Mutations in a nanobody modelled against a LysR family regulator

The target was a LysR family transcriptional regulator from Gammaproteobacteria, possibly a single domain of the protein. The site was largely helical and mixed charged side chains with nonpolar patches. All structures and binding outcomes were estimated computationally, and none was measured.

Target sequence: MLANLEVKWLYDVIALEESRSFTLAAKARNISQSSFSRRIQSLEASLGFSIFDRSANPLQLTNRGKIFVGYARNMLDDMDFQISRIKGLNNTTQKIRIDAAPSLSVLITAGDHRRLHRP

Starting nanobody sequence: QVQLQESGGGLVQAGGSLRLSCAVSGILVSKNAMYWYRQAPGKQRELVAIIFRFNATVYADSAKGRFTISRDNTKNTVYLQMDNLKPEDTAVYYCNALYNGEDYWGQGTQVTVSS

Predicted complex (target, then binder):
Amino acid sequence: MLANLEVKWLYDVIALEESRSFTLAAKARNISQSSFSRRIQSLEASLGFSIFDRSANPLQLTNRGKIFVGYARNMLDDMDFQISRIKGLNNTTQKIRIDAAPSLSVLITAGDHRRLHRP
Amino acid sequence: QVQLQESGGGLVQAGGSLRLSCAVSGILVSKNAMYWYRQAPGKQRELVAIIFRFNATVYADSAKGRFTISRDNTKNTVYLQMDNLKPEDTAVYYCNALYNGEDYWGQGTQVTVSS
């Protein structure tokens, strides 16, 4: 169930929250509205809860949806941060490590971390 | 605190062009969706353009093909380039940001298109 969660669905859910419109979000994602709606439905089915209250006009998030969108945003931000760090290893590595060090002790030891901490 | 300040409005003849700017502080325009709205006298505020956090752009039908939203991450500034202006585009234009579930608005800048 969670193994079938797709990264593109995180972009979809954020586009829908930001535009507050299935039509505008589908345009932003470069797909048809019907395909976009199906992808949102697939995400909600995989999660086991609704993210959006479709009965509301304008469209609103459910309480669980607000929480999930926050997680989606954090996940994408962390992926962007880590990918940028990998791309810039020879010119920005020290600054990236300083920004991550206070909250991510696991990342500090990514090379040799496995011998320092066990779950 | 999040602050938005629009500039670049003014009087322009039909068919002309204008570029609005929105100087942003308190959030990064590179990490947040940014919006332009407008409100004509006696009408409801309407969406004009969105630039999504992932750089996709979307436009209202009335603006499509004539207006371009963009941002300069180094200046933390959002732009609305408006071409082929029509008298119907006369309105107060507002910059808007969504941050932590809350909307933030600028004071607006007047655009007047004479025929």

Residues were numbered sequentially along each chain, without an antibody numbering scheme. Every mutation was in the nanobody, and each candidate was built from and compared with the reference, the best design up to that point.

The first candidate was Val58Gly+Leu98Ile+Asp103Tyr. In CDR2, Val58 lay against target Leu24, Lys27 and Ala28; in CDR3, Leu98 grazed target Glu17 and Arg20, and Asp103 formed a salt bridge with Arg20. The candidate was predicted to bind far worse, and no reliable complex emerged. Removing both a nonpolar contact and a charge pair may have been responsible.

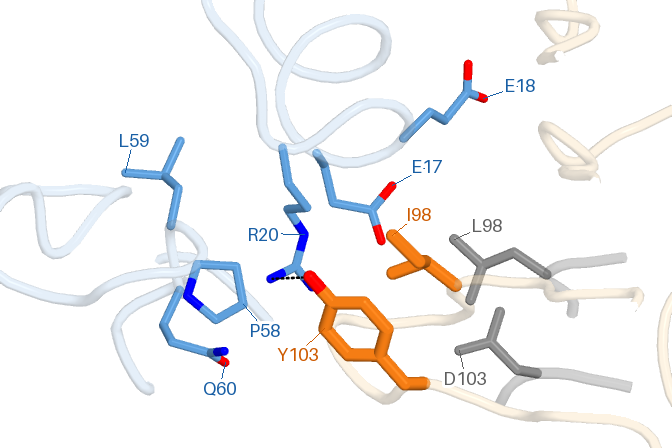
Leu98Ile and Asp103Tyr near target Glu17, Glu18 and Arg20, with old side chains in gray, new ones in orange and target residues in blue. Only one of the repeated predictions is pictured each time, with dashes for its possible hydrogen bonds; the discussion ignores those that don't recur across predictions.

Ile50Ser+Arg53Gln altered CDR2, where Ile50 touched target Ser19, and Arg53 paired with target Asp77 while sitting near the like-charged Arg73. The predicted effect was strongly negative. The binder could not be placed with confidence, so lost packing and lost charge could not be told apart as causes.

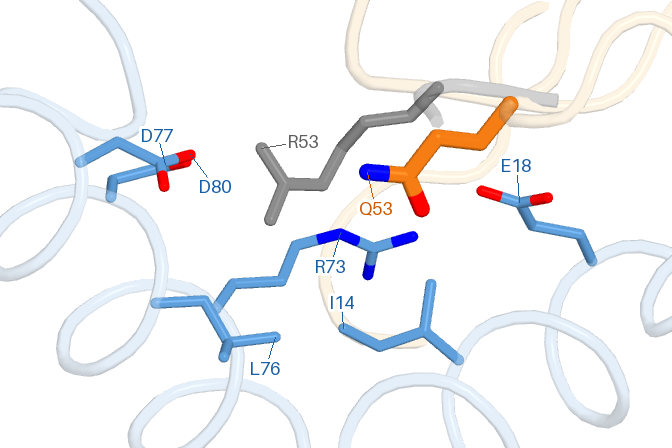
Arg53Gln with target Glu18, Arg73 and Asp77.

Ala33Glu+Asp103Leu replaced a CDR1 alanine resting on target Glu18 and the aspartate paired with target Arg20. The modelled interaction became much weaker, with no dependable pose. A larger, acidic residue beside Glu18 could have crowded or repelled it, and leucine could not supply a salt bridge.

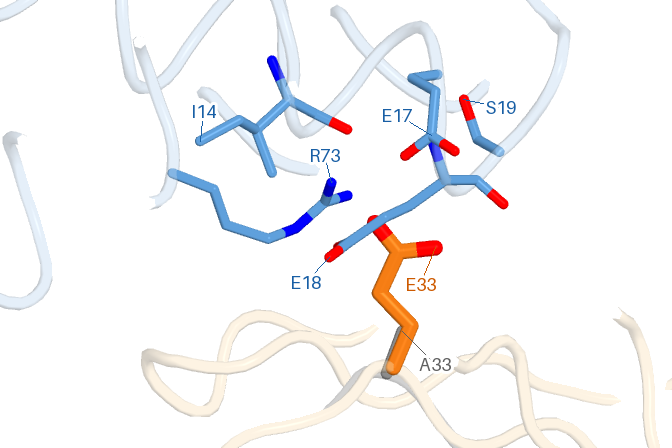
Ala33Glu, laid onto the reference pose, with target Glu17, Glu18 and Ser19.

Next came Tyr35Arg+Tyr59Arg. Tyr35 in CDR1 leaned on target Glu18 and hydrogen-bonded to its backbone, whereas Tyr59 in CDR2 had no persistent partner. This pair was predicted to strengthen binding and became the reference. Arg35 kept the backbone bond despite lying near target Arg20, Arg59 only brushed target Lys27, and binder Arg53 and Leu98 settled against Glu18. Arg53 also lost its like-charge contact with target Arg73. Closer packing around Glu18 may explain the gain, though neither mutation was tested alone.

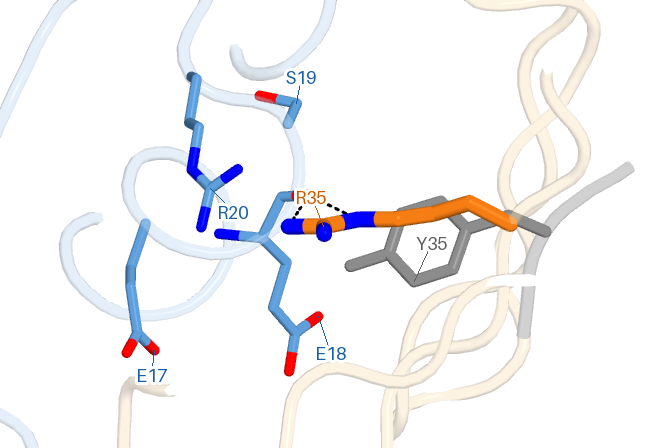
Tyr35Arg with target Glu17, Glu18, Ser19 and Arg20.

Arg35Thr+Phe52Tyr changed the new arginine, bonded to the target Glu18 backbone, and a CDR2 ring nestled among target Ala15, Glu18, Ser19 and Ala28. It came out far behind in the prediction and gave no credible pose. Threonine was probably too short to reach the backbone, and the tyrosine hydroxyl may not have fitted.

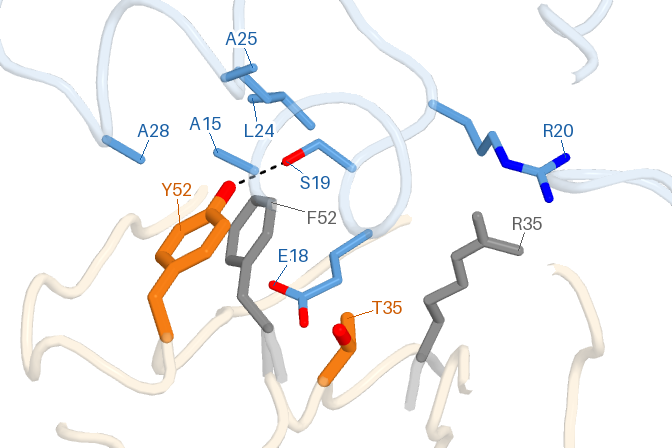
Phe52Tyr and Arg35Thr with target Ala15, Glu18, Ser19 and Ala28.

Phe52Leu+Arg53Thr changed the same ring and its neighbour, which contacted target Ile14, Glu18 and Arg73 and paired with Asp77. Predicted binding weakened. Leu52 lost target Ser19, while Thr53 kept a backbone hydrogen bond to Glu18 and added another bond to it but gave up Asp77. Binder Phe54 gained target Ile14. Leucine may have filled the space less completely than the ring.

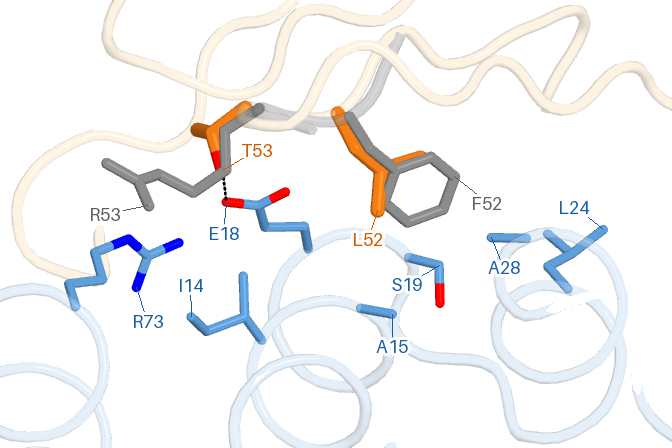
Arg53Thr and Phe52Leu with target Ala15, Glu18, Ser19 and Arg73.

In Arg53Ser+Ala56Pro, that arginine, with its bridge to target Asp77, was replaced along with a CDR2 alanine touching target Ala28. The predicted effect was positive, and both mutations were carried forward. Ser53 kept the backbone bond and hydrogen-bonded to both Glu18 and Arg73 of the target, while Pro56 stayed on Ala28. Binder Phe54 reached target Ile14, and framework Asp61 paired with target Lys27. A small hydroxyl, able to donate and accept hydrogen bonds, seemed to suit the gap between opposite charges.

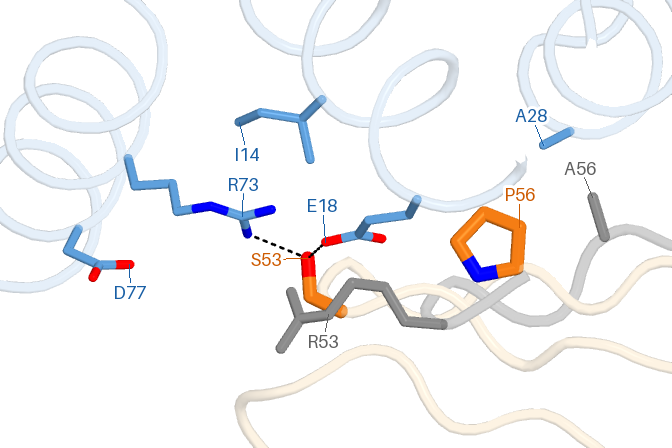
Arg53Ser and Ala56Pro with target Glu18, Ala28, Arg73 and Asp77.

Arg35Glu+Phe54Leu+Gly101Ile involved the arginine bonded to target Glu18, a CDR2 ring covering target Tyr11, Ile14, Ala15 and Arg29, and a CDR3 glycine skimming target Glu17. The modelled interaction weakened sharply. Glu35 lost the backbone bond, Leu54 retained only Tyr11 and Ile14, and the salt bridges from binder Asp61 and Asp103 disappeared. These losses apparently outweighed a new contact between Ile101 and target Lys66.

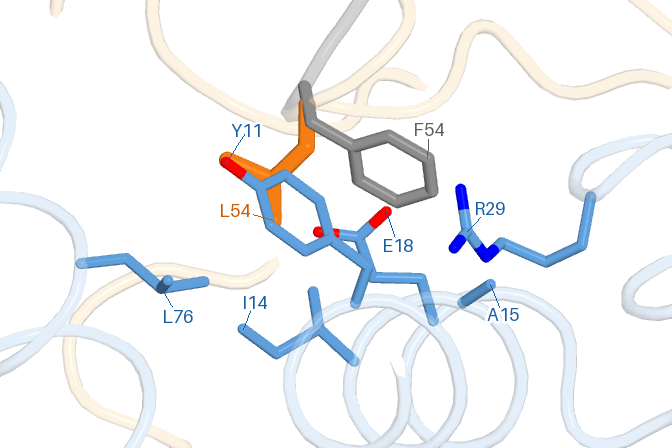
Phe54Leu with target Tyr11, Ile14, Ala15 and Arg29.

Ala33Lys+Ser53His+Leu98His changed residues that all contacted target Glu18, with Ser53 also bonded to Arg73 and Leu98 touching Glu17. Binding was predicted to be far worse, and no convincing pose was found. Lysine offered a complementary charge, but the added bulk around Glu18 may have mattered more.

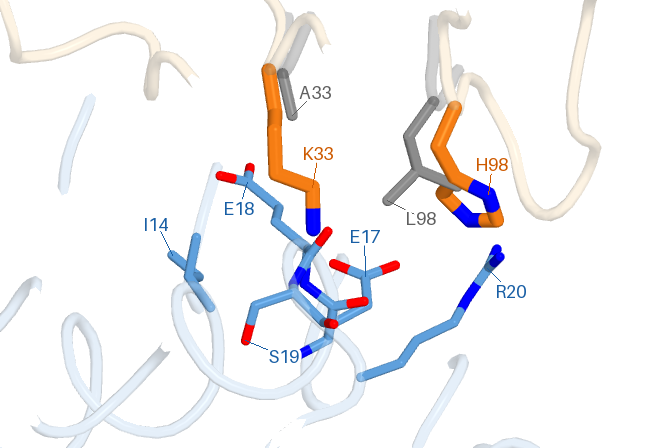
Leu98His and Ala33Lys, laid onto the reference pose, with target Glu17, Glu18 and Arg20.

Gly26Pro+Ala33Gln lay within CDR1, where Gly26 made no regular contact and Ala33 rested on target Glu18. The prediction placed it well behind the reference. Gln33 still touched Glu18 and Pro26 had no partner, but binder Asp103 lost its bridge to target Arg20. Either the longer side chain or a stiffened loop could have disturbed the fit.

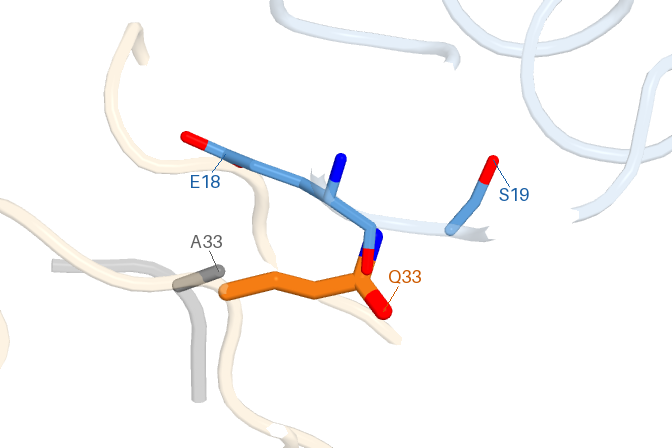
Ala33Gln with target Glu18 and Ser19.

Ile50Thr+Pro56Leu+Val58Leu reshaped the CDR2 surface, with Ile50 originally on target Glu18 and Ser19, Pro56 on Ala28, and Val58 on Leu24, Lys27 and Ala28. The predicted effect was large and negative. The pose shifted: Thr50 lost contact, Leu58 left Ala28 although Leu56 stayed there, and binder Phe52 and Ser53 lost target Ala15 and Arg73, respectively. New polar contacts from CDR3 to target Glu17, Lys66 and Arg73 apparently could not compensate for the disrupted packing.

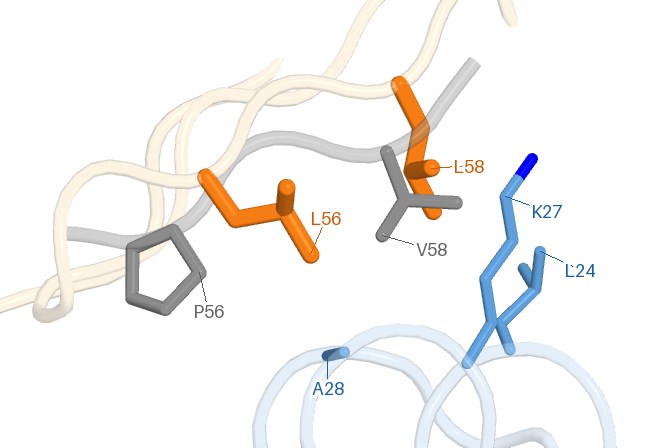
Val58Leu and Pro56Leu with target Leu24, Lys27 and Ala28.

Ser53Lys+Phe54Leu+Asp103Thr replaced the serine linking target Glu18 and Arg73, the ring over the target Tyr11 patch, and the partner of target Arg20. It was predicted to weaken binding greatly. In a shifted pose, Lys53 paired with target Asp77 but made no bond to Arg73, Leu54 again missed Ala15 and Arg29, and Thr103 had no lasting contact. Restoring the Asp77 bridge seemed a poor exchange for these losses.

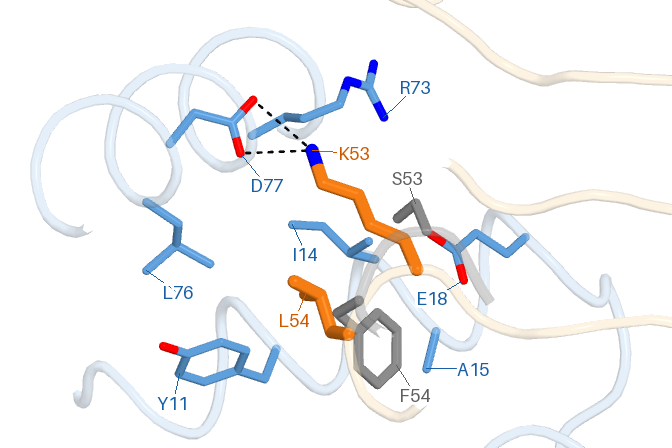
Phe54Leu and Ser53Lys with target Tyr11, Glu18, Arg73 and Asp77.

Gly26Asp+Phe52Leu+Phe54Asp changed the noncontacting glycine and both CDR2 rings, which flanked target Ala15. This candidate was predicted to bind much worse. The binder moved, Leu52 kept only target Ala15 and Ala28, Asp54 scarcely reached Tyr11, and Ser53 lost target Arg73; Asp26 made no steady contact. A short carboxylate was probably a poor cover for a largely nonpolar patch.

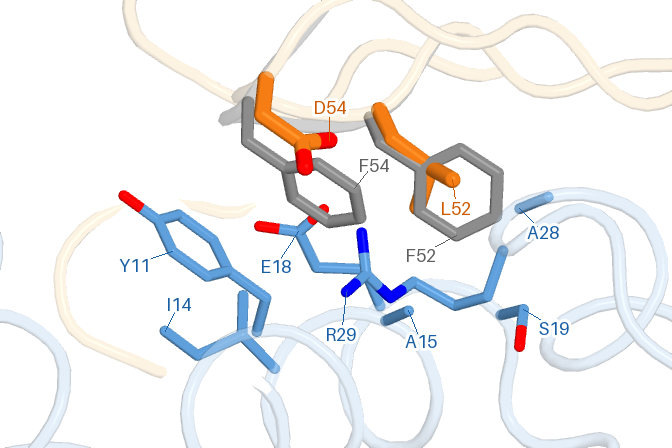
Phe52Leu and Phe54Asp with target Tyr11, Ala15, Ser19 and Ala28.

Gly26Glu+Phe52Thr+Asp103Asn changed the same glycine, the ring lying between target Ala15 and Ala28, and the aspartate facing target Arg20. The modelled interaction was far weaker, and its geometry was uncertain. Threonine offered little packing surface, and asparagine kept the shape of aspartate without its charge; either could have contributed.

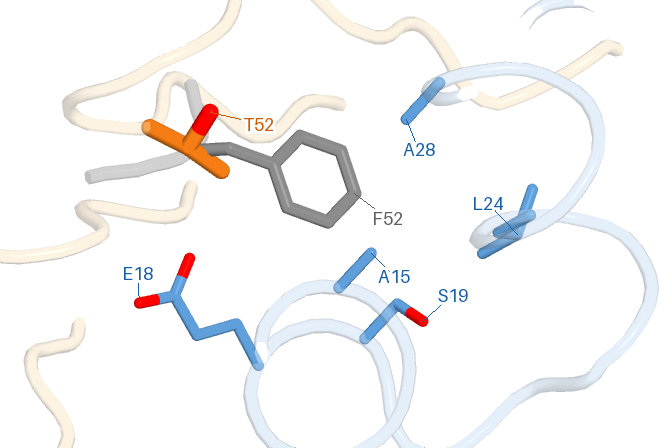
Phe52Thr, laid onto the reference pose, with target Ala15, Glu18, Ser19 and Ala28.

Phe52Trp+Phe54Trp+Leu98Phe enlarged both rings around target Ala15 and the leucine on target Glu17 and Glu18. It fell far behind in the prediction. The binder shifted, taking Trp52 to target Glu18 and Leu24, Trp54 to Lys27 and Ala28, and Phe98 to Glu17, Arg20 and Leu61. Despite other new contacts, neither tryptophan covered Ala15, suggesting that the original arrangement could not accommodate the bulk.

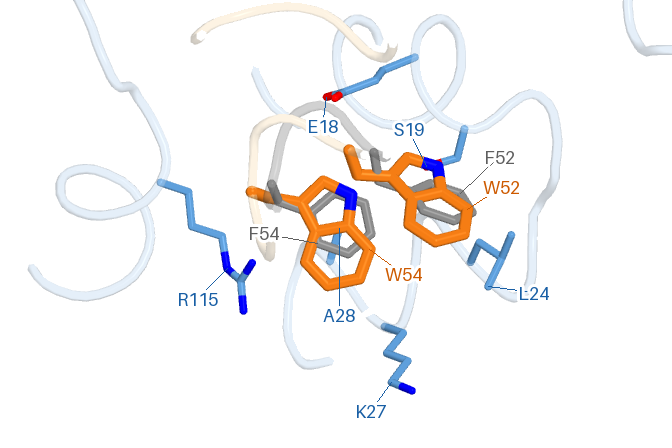
Phe54Trp and Phe52Trp, with the old binder laid onto the new pose, near target Glu18, Leu24, Lys27 and Ala28.

Pro56Ala+Glu102Val reverted the proline on target Ala28 and replaced a CDR3 glutamate with no stable partner. Predicted binding was essentially unchanged, and the reference was retained. Ala56 still touched Ala28, and Val102 made no steady contact. This suggested that the earlier gain owed more to Ser53 than to Pro56, although the accompanying Glu102Val left some doubt.

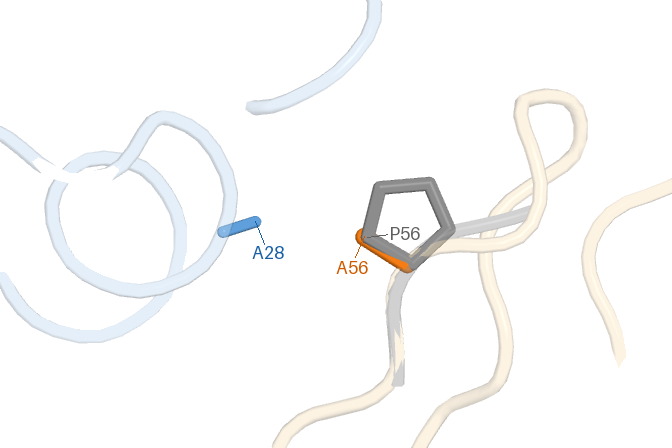
Pro56Ala with target Ala28.

Ala33Gly+Asn55Gly+Gly101Ser altered the alanine on target Glu18, a CDR2 asparagine without regular contacts, and the glycine skimming target Glu17. The modelled interaction became stronger, making this the new reference. Ser101 hydrogen-bonded to Glu17 and lay against target Lys66, Gly33 only grazed Glu18, and Gly55 had no partner. Binder Asp61 lost its bridge to target Lys27. The serine contacts were a plausible source of the gain, but the glycines could also have eased the fit.

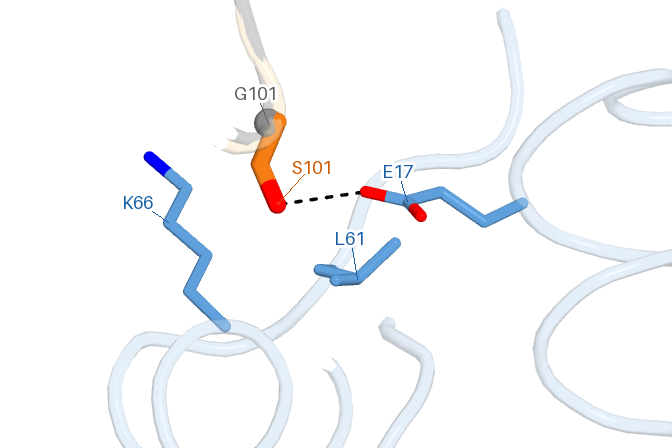
Gly101Ser, with the old binder laid onto the new pose, near target Glu17, Leu61 and Lys66.

Ser53Leu+Asp103Tyr replaced the hydroxyl bonded to target Glu18 and Arg73 and the charge paired with target Arg20. The predicted effect was strongly negative. Leu53 kept only the backbone bond, Tyr103 merely rested on Arg20, and binder Phe54 traded target Ala15 and Arg29 for Leu76. Packing appeared unable to substitute for polar pairing with these charged residues.

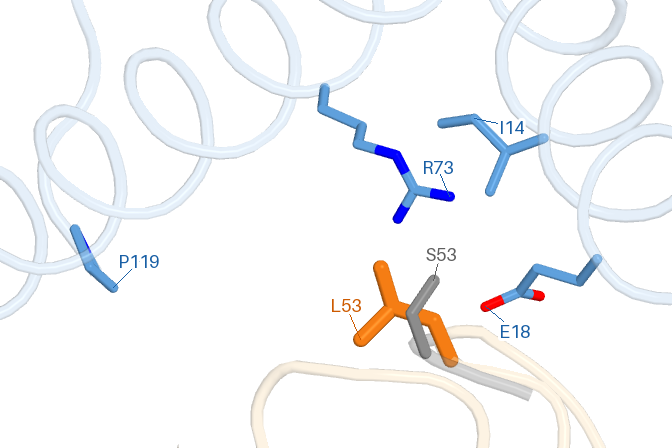
Ser53Leu with target Ile14, Glu18 and Arg73.

Gly33Tyr+Pro56Val enlarged residues that lightly touched target Glu18 and Ala28, respectively. The candidate was predicted to bind far worse. Tyr33 pressed on target Glu18 and Ser19, and Val56 on Ala28, but the pose shifted, breaking the backbone bond made by binder Arg35 and moving Ile50 from target Ser19 to Leu24. The tyrosine probably displaced its neighbours, consistent with the other large residues tried there.

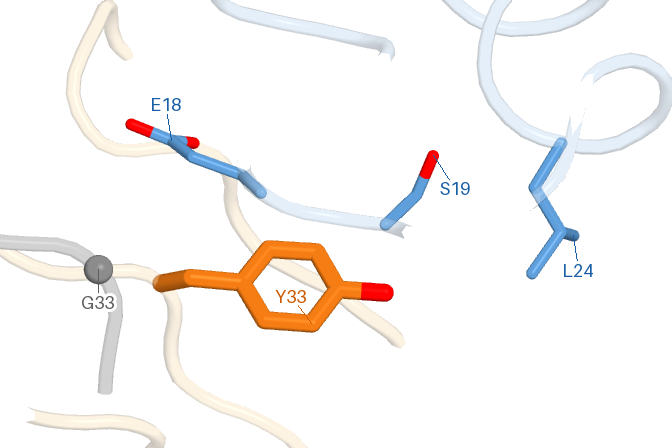
Gly33Tyr with target Glu18, Ser19 and Leu24.

The best design overall carried Ala33Gly+Tyr35Arg+Arg53Ser+Asn55Gly+Ala56Pro+Tyr59Arg+Gly101Ser. It had a confidently modelled interface and was predicted to bind far better than the starting nanobody.

Final nanobody sequence: QVQLQESGGGLVQAGGSLRLSCAVSGILVSKNGMRWYRQAPGKQRELVAIIFSFGPTVRADSAKGRFTISRDNTKNTVYLQMDNLKPEDTAVYYCNALYNSEDYWGQGTQVTVSS

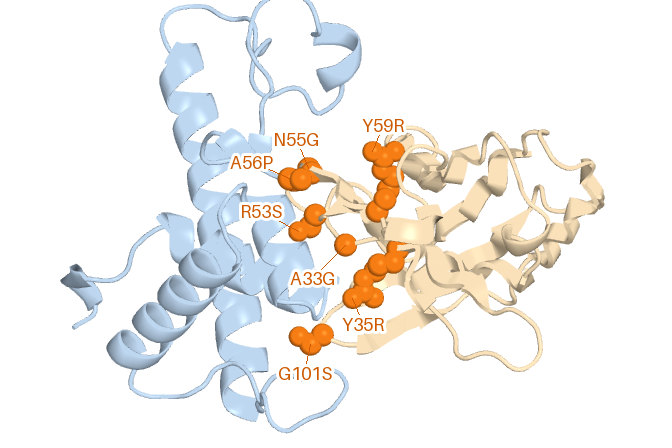
The final complex, with the target in pale blue, the binder in pale orange and side chains that differ from the start as orange spheres.

The predictions favored a nonpolar CDR2 core of closely matched size: Phe52 among target Ala15, Glu18, Ser19 and Ala28, Phe54 over Tyr11, Ile14, Ala15 and Arg29, Ile50 on Ser19, and Val58 on Leu24, Lys27 and Ala28. Around target Glu18, they favored glycine or alanine at binder position 33, a long hydrogen-bond donor such as arginine at 35, leucine at 98, and serine at 53, where it also reached target Arg73. At the edges of the final model, binder Ser101 bonded to target Glu17, Asp103 paired with target Arg20, and the unmutated Lys31 paired with target Asp77.

The changes to avoid, on these predictions, were bulk at position 33, short or acidic residues at 35, replacement of Ser53, smaller or larger substitutes for either phenylalanine, and loss of the negative charge at 103. Because every candidate combined mutations, these preferences were inferred from recurring patterns and were not established for any residue alone.